Scientist: One helical lysine on the target is approached by both CDR1 and CDR3 of this nanobody. The target is a DUF1878 domain-containing protein from an unclassified Bacillus, and both chains are numbered sequentially.

Target: MGNLENEIETLKYHNQLLLNIIKNPKASLDFLYVEKNITLAEAKRVKQICEKLNKQYQIEKAEGYMNFQPLLGQLKRELNPKLSLKEFMEACMTQGEFISLMSALSKSQ

Starting nanobody: QVQLQESGGGLVQAGGSLRLSCAASGSVDRILFTGWYRQAPGKEREFVAGINRRGITTYADSVKGRFTISRDNDTVYLQMNSLKPEDTAVYYCAALLDDDDDDEDDLFYWGQGTQVTVSS

Modelled complex:
Amino acid sequence: MGNLENEIETLKYHNQLLLNIIKNPKASLDFLYVEKNITLAEAKRVKQICEKLNKQYQIEKAEGYMNFQPLLGQLKRELNPKLSLKEFMEACMTQGEFISLMSALSKSQ
Amino acid sequence: QVQLQESGGGLVQAGGSLRLSCAASGSVDRILFTGWYRQAPGKEREFVAGINRRGITTYADSVKGRFTISRDNDTVYLQMNSLKPEDTAVYYCAALLDDDDDDEDDLFYWGQGTQVTVSS
């Protein structure tokens, strides 16, 4: 039985994010995570997905690829369903997380 | 649907200043993020500066301290000071919309671009 314990851990996590938001007005991703009730485990999973995609982006860029639509499709499939893709991309851009990746994916329409 | 129109580009000597404007029309209430991007010949289009719905700004390292993004109503500005020849590029305004169609369609709406040329 961990439901109440999980909720307490999430509240502790969000309290830390709220403190960071107070200190850093660019913390739009932290704000989004509080707003969408993203747990620490979910946030770590999202980060792992973006790190994987960023590595693949760098490999494909070095090989001369110009179309990153498959990576955008993969982000859409793997992103936590609590998060809107467009809100997540905005929050990453504003907070300064994965800017090169998000910029490349924005051009892949 | 959003339409973006850039203006304010031109030729300027190194050390000079320019102010770019991006006027938005259409579904402007849906804009989550407006950014300036630039593309020099033979290079990838790169992020320059952005501003979100709450007015929080973000800058690429190469322009911090020289460029300032701001918004007044539906127009986003990029004030470019201490311009260098390396800033020569076509500058594009782009908007990320919070629309109901969250599929693979348009992530960003783009303007046509405005040329900035910085002579030495």

Colleague: That is target Lys86. All structures and binding effects here are a model's predictions, not measurements. Each variant is compared with the reference, the best design so far, and substitutions are always in the binder.

Scientist: In what direction, if any, would Leu97Pro in CDR3 move binding?

Colleague: Upward, the model predicts, so it becomes the reference. Either residue only grazes target Lys86, but binder Asp102 now reaches target Lys76 and binder Glu104 meets target Leu72. Proline restricts the backbone and may hold the loop in a useful shape.

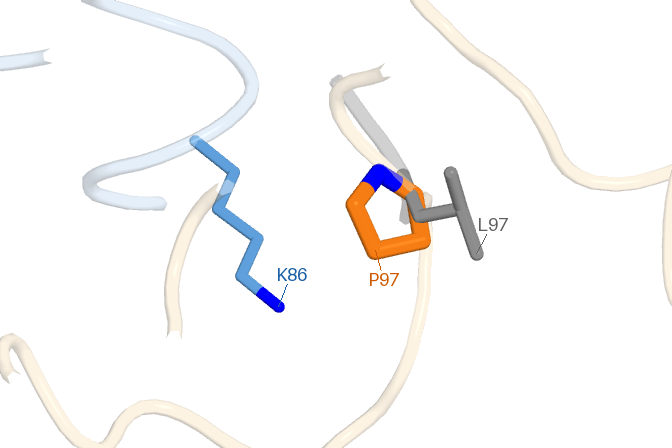
Leu97Pro near target Lys86, with the old side chain gray, the new one orange and target residues blue. These views use one predicted model apiece and draw its polar contacts as dashes; the description keeps to bonds found in a majority of the models.

Scientist: Does Ile56Phe in CDR2 reduce affinity?

Colleague: No, predicted affinity rises, and Phe56 is carried forward. Isoleucine lies against target Lys26 and Thr94, phenylalanine against target Pro25 and Lys26. It may fit the proline ring and lysine's hydrocarbon stem better.

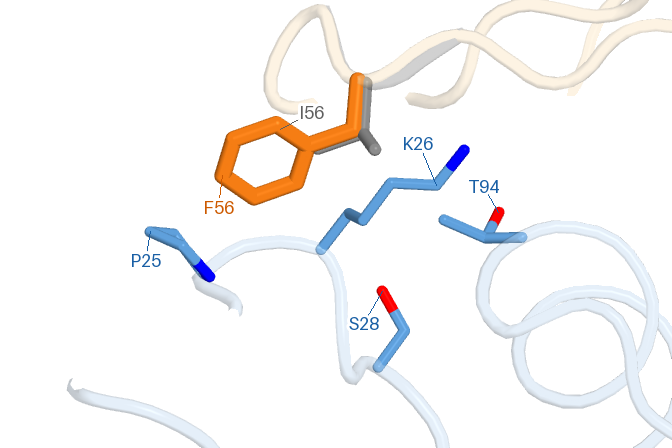
Ile56Phe with target Pro25, Lys26 and Thr94.

Scientist: Say we engineer in Phe56Tyr. Gain, loss or no real change?

Colleague: No real change is predicted, so Phe56 stays. Tyrosine covers the same target pair, and its hydroxyl adds no evident bond. Elsewhere, binder Glu104 loses its salt bridge to target Lys76.

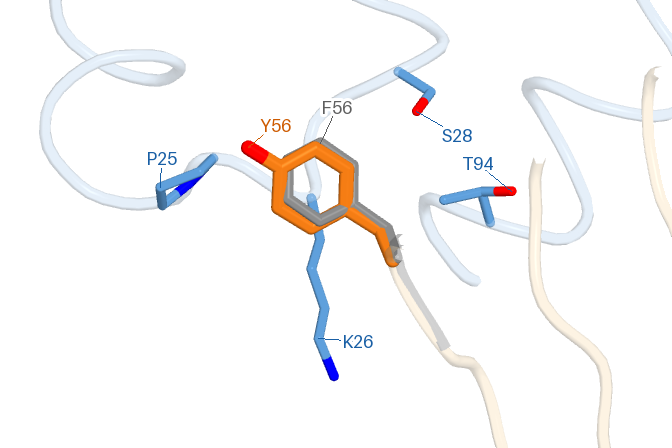
Phe56Tyr with target Pro25 and Lys26.

Scientist: How does Asp102Glu in CDR3 alter recognition?

Colleague: Modelled recognition is essentially unchanged, and Asp102 stays. The longer acid keeps the backbone hydrogen bond to target Lys76 and adds bonds to target Ser84 and the Leu85 backbone. Extra contacts need not bring a gain.

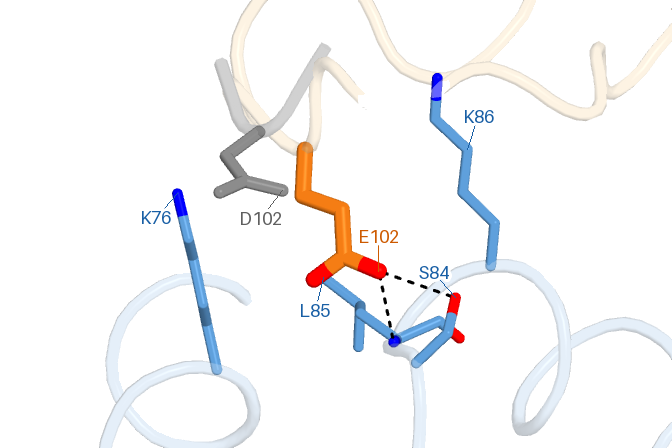
Asp102Glu with target Lys76, Ser84 and Leu85.

Scientist: Which way would neighbouring Asp101Glu move binding?

Colleague: Neither way appreciably, by prediction, so it is not kept. Both acids bond to target Lys86 through their backbone, which probably makes side-chain length unimportant.

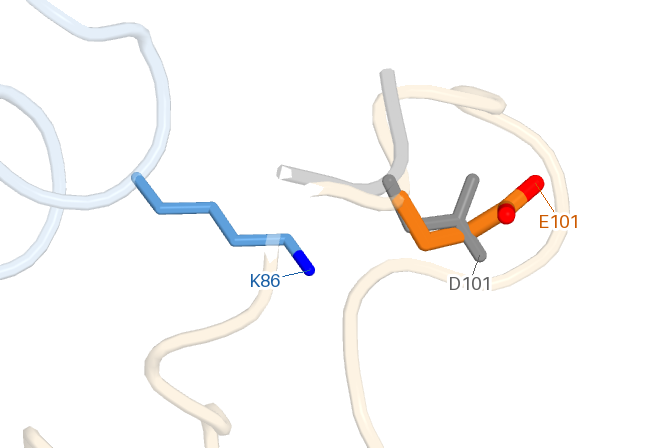
Asp101Glu beside target Lys86.

Scientist: Does Glu104Asp, also in CDR3, reduce affinity?

Colleague: No, computed affinity holds about level, and the reference stands. Glutamate touches target Leu72 and Gly73 and forms a salt bridge with target Lys76, while the shorter aspartate has no lasting contact. Those interactions appear dispensable.

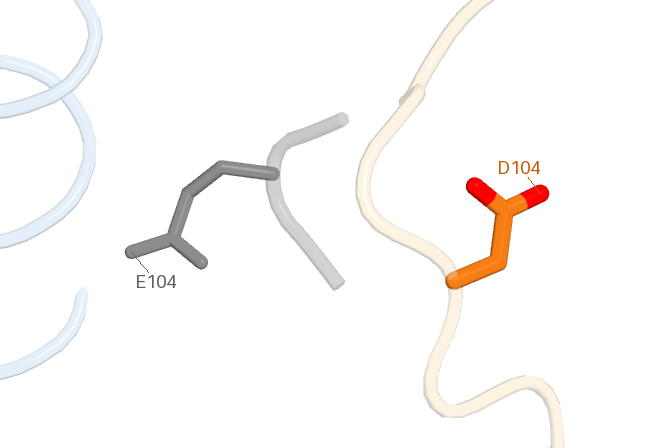
Glu104Asp, with the old binder laid onto the new pose and no target residue close enough to draw.

Scientist: Suppose we make Thr58Tyr in CDR2. Gain or loss?

Colleague: A large predicted loss, so it is dropped. Threonine hydrogen-bonds to the backbone of target Met93 and Thr94, whereas the variant cannot be placed confidently. A bulky ring probably does not fit where the small hydroxyl sits.

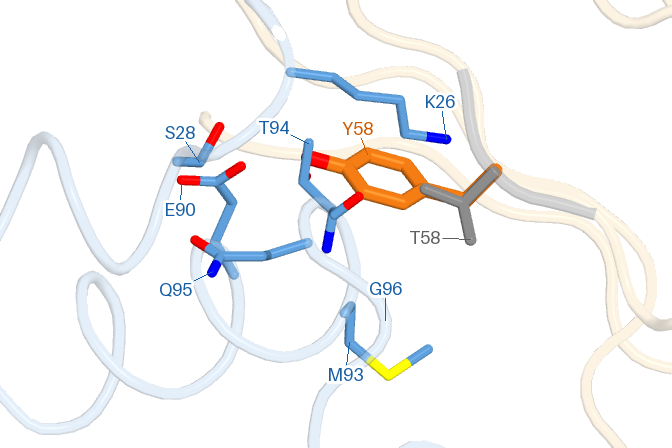
Thr58Tyr laid onto the earlier pose, near target Met93 and Thr94.

Scientist: What does Leu96Gln/Glu104His in CDR3 do to recognition?

Colleague: Predicted recognition worsens sharply, with no reliable docking, and the pair is discarded. In the reference, Leu96 rests against target Lys86 and Glu90. Since Glu104's contacts seem dispensable, losing that nonpolar packing is the likelier cause, but histidine could also interfere.

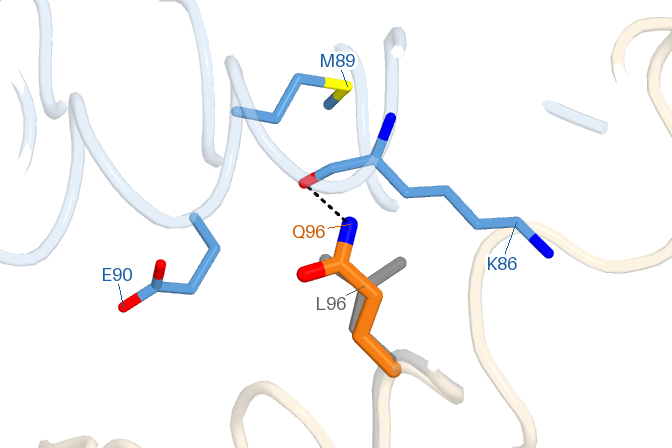
Leu96Gln with target Lys86, Met89 and Glu90.

Scientist: In what direction would Arg54Leu/Phe56Trp in CDR2 move binding?

Colleague: Downward in the prediction, so neither is kept. Arg54 only brushes target Phe31, and leucine finds no steady partner. Tryptophan keeps target Lys26 but trades Pro25 for Ser28 and Thr94. Either the larger ring or the lost charge could be responsible.

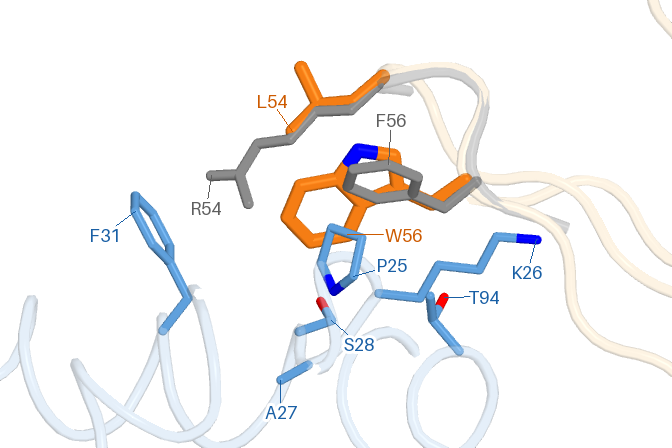
Arg54Leu/Phe56Trp with target Pro25, Lys26, Ser28, Phe31 and Thr94.

Scientist: Does Phe56Leu reduce affinity?

Colleague: No, expected affinity is about the same, and Phe56 remains. Leucine keeps target Pro25 and touches Thr94 instead of Lys26. A ring is apparently optional, and the edge over isoleucine may come from shape.

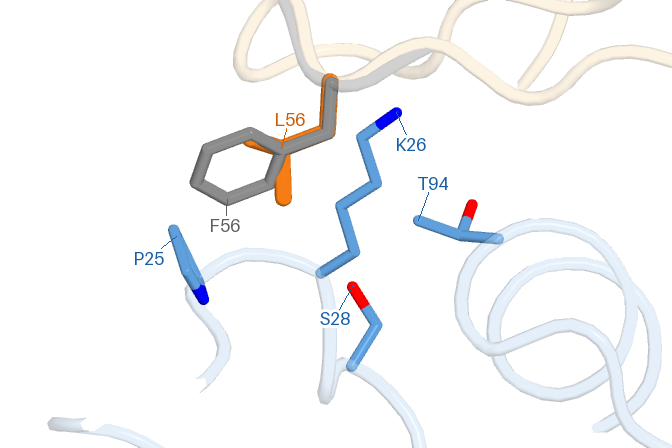
Phe56Leu with target Pro25, Lys26 and Thr94.

Scientist: Say we put Thr57Trp next door. Gain, loss or neither?

Colleague: A predicted loss, so Thr57 stays. Both residues make the same backbone hydrogen bond to target Lys26, so the contacts do not explain it.

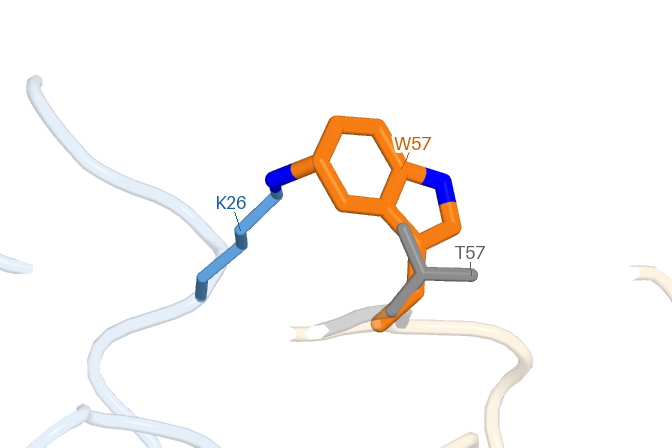
Thr57Trp beside target Lys26.

Scientist: How does the reversion Pro97Leu alter recognition?

Colleague: Modelled recognition worsens, so proline stays. The glancing touch on target Lys86 persists, but binder Glu104 leaves target Gly73 and binder Leu107 leaves target Leu85. That again suggests an effect on loop shape.

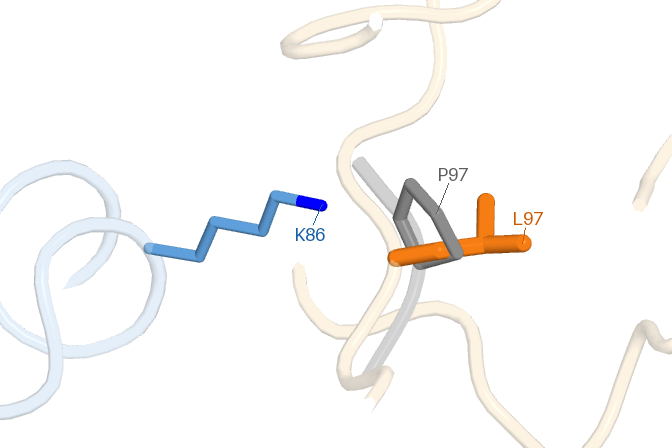
Pro97Leu near target Lys86.

Scientist: Where would Pro97Tyr/Asp99Tyr in CDR3 take binding?

Colleague: Downward, the model says, and the reference stands. Asp99's salt bridge to target Lys86 disappears, and both tyrosines merely skim that lysine. Binder Glu104 also loses its contacts. The missing charge and the missing proline cannot be separated here.

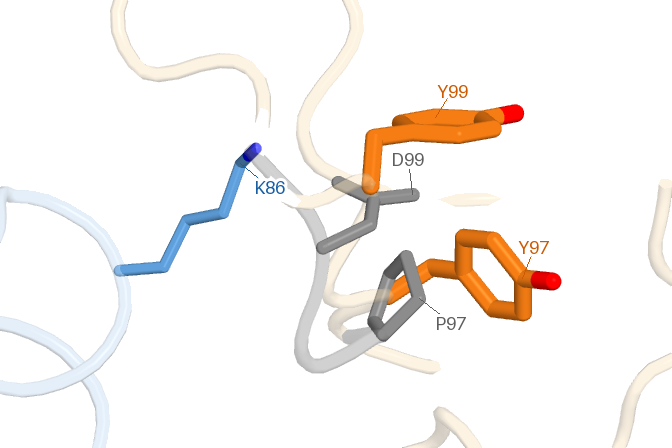
Pro97Tyr/Asp99Tyr near target Lys86.

Scientist: Does Leu107Lys in CDR3 reduce affinity?

Colleague: Yes, predicted affinity falls steeply, so Leu107 stays. Leucine nestles among target Leu72, Leu85, Lys86 and Met89, while lysine makes only a backbone hydrogen bond to target Gln109. Binder Asp102 and Glu104 lose contacts too. This largely hydrophobic patch, with a lysine at its edge, probably disfavors a positive charge.

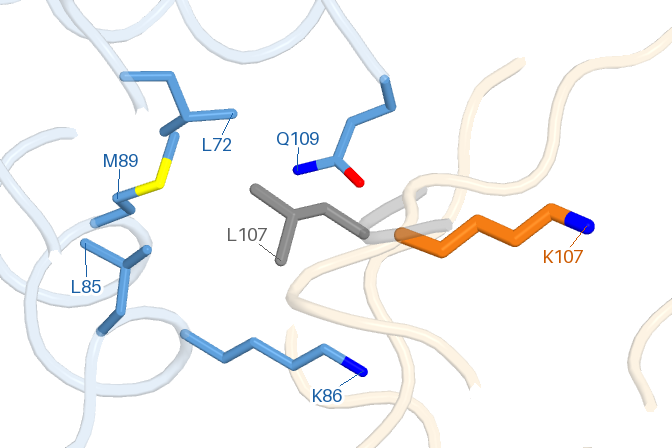
Leu107Lys with target Leu72, Leu85, Lys86, Met89 and Gln109.

Scientist: Say we introduce Phe56Glu/Thr58Glu. Gain or loss?

Colleague: A large computed loss, with no trustworthy pose, so neither is retained. The substitutions remove the nonpolar side chain facing target Pro25 and the hydroxyl facing the backbone of target Met93 and Thr94. Carboxylates plausibly suit neither place, though either alone might explain it.

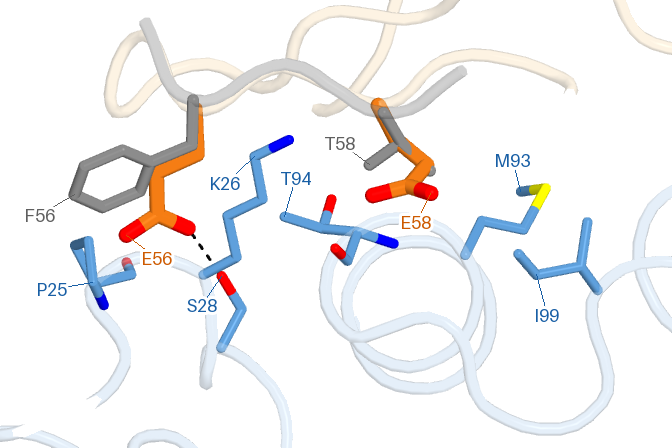
Phe56Glu/Thr58Glu with target Pro25, Lys26, Met93 and Thr94.

Scientist: How does Pro97Gln/Phe108Leu in CDR3 affect recognition?

Colleague: Predicted recognition is far worse, and the pair is dropped. Glutamine loses the faint contact with target Lys86, and leucine hardly reaches target Ser106, where phenylalanine rests. The binder shifts, and its Thr58 and Asp102 lose hydrogen bonds. A looser loop and a smaller side chain may both contribute.

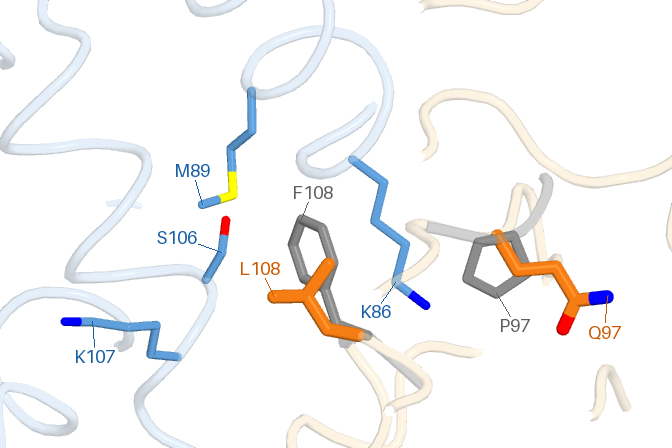
Pro97Gln/Phe108Leu with target Lys86 and Ser106.

Scientist: In what direction would Glu104Asp/Phe108Trp move binding?

Colleague: Upward by prediction, and this becomes the reference. Aspartate only grazes target Lys76. Trp108 keeps the contact with target Ser106, and binder framework Trp110 joins it, although binder Arg45 loses a backbone bond to target Lys107. Glu104Asp alone is neutral, so the broader ring probably supplies the gain.

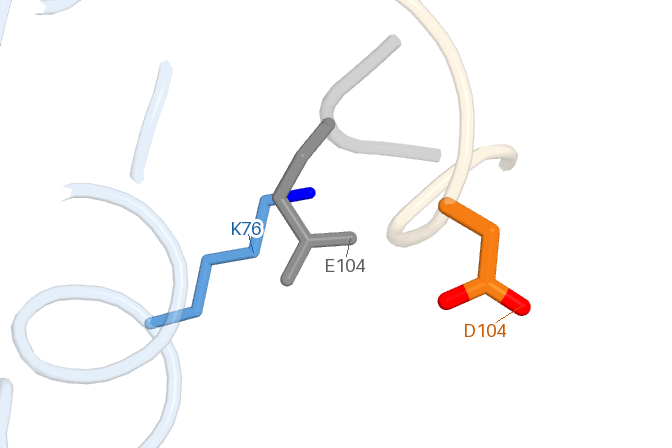
Glu104Asp near target Lys76, with the old binder laid onto the new pose.

Scientist: Does Asp103Tyr in CDR3 reduce affinity?

Colleague: No, modelled affinity hardly moves, and Asp103 stays. Aspartate is only just within reach of target Lys76, and tyrosine has no stable contact, so this position seems to contribute little.

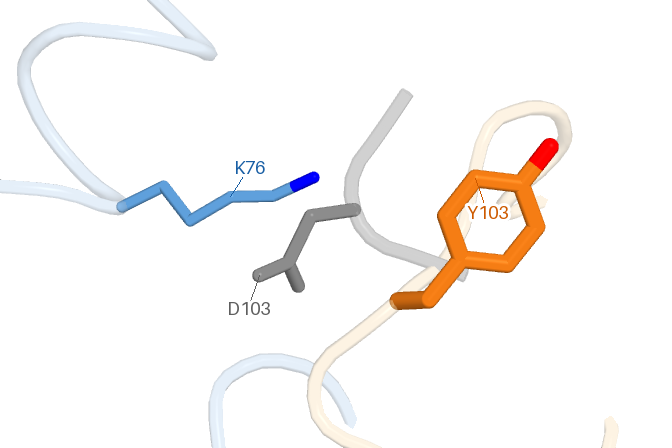
Asp103Tyr near target Lys76.

Scientist: Suppose we engineer in Leu32Tyr/Asp104Asn. Gain, loss or no real change?

Colleague: A predicted loss, so the reference stands. In CDR1, tyrosine touches target Lys86, Glu87 and Glu90 just as leucine does, while asparagine loses the slight contact with target Lys76. Crowding or the lost charge could matter, but the contacts do not settle it.

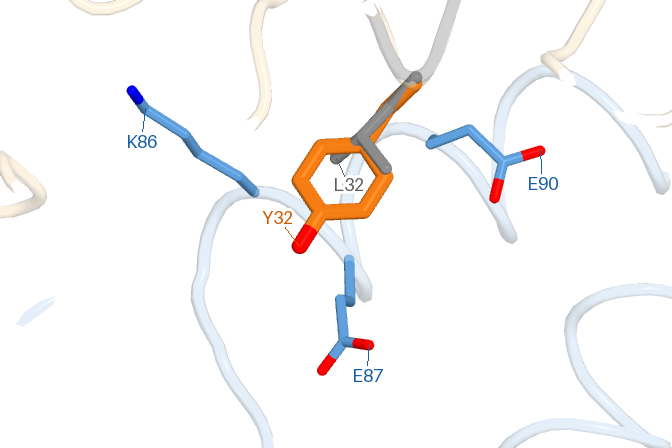
Leu32Tyr with target Lys86, Glu87 and Glu90.

Scientist: Which design comes out best overall?

Colleague: The one carrying Ile56Phe/Leu97Pro/Glu104Asp/Phe108Trp. It is predicted to bind far better than the start, with a confidently modelled interface.

Its sequence is: QVQLQESGGGLVQAGGSLRLSCAASGSVDRILFTGWYRQAPGKEREFVAGINRRGFTTYADSVKGRFTISRDNDTVYLQMNSLKPEDTAVYYCAALPDDDDDDDDDLWYWGQGTQVTVSS

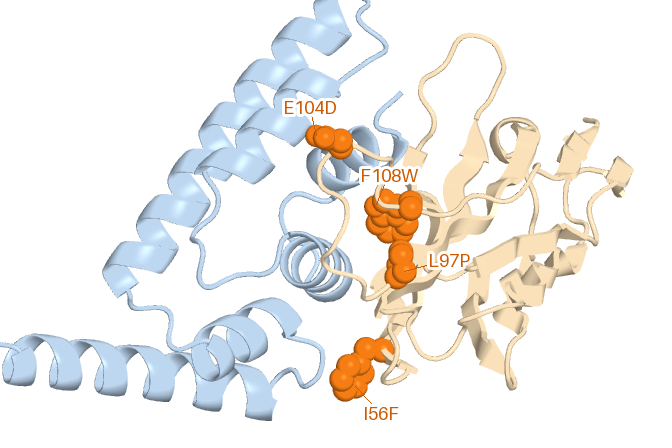
The whole final complex, with the target pale blue, the binder pale orange and side chains that differ from the start as orange spheres.

Scientist: So what does this target want from a binder?

Colleague: The predictions favor nonpolar packing around target Lys86, with an acid to meet its charge. Binder Leu107 covers the patch by target Leu72, binder Leu32 and Leu96 lie against target Lys86 and Glu90, and binder Asp99 supplies the salt bridge. Binder Phe33 and Phe47 cover target Met93, though no variant tests them.

They also favor proline at binder position 97, probably for loop shape, and tryptophan at 108 against target Ser106. Position 56 takes phenylalanine, tyrosine or leucine against target Pro25, with threonine preferred to a large ring at 57 and 58. The acidic stretch from 101 to 104 tolerates modest changes, and extra polar contacts there earn little.

What they disfavor most clearly is lysine at binder position 107, bulky aromatics at 57 or 58, and giving up Pro97. Polar replacements at 56 or 96 also look risky, though that evidence comes only from paired substitutions.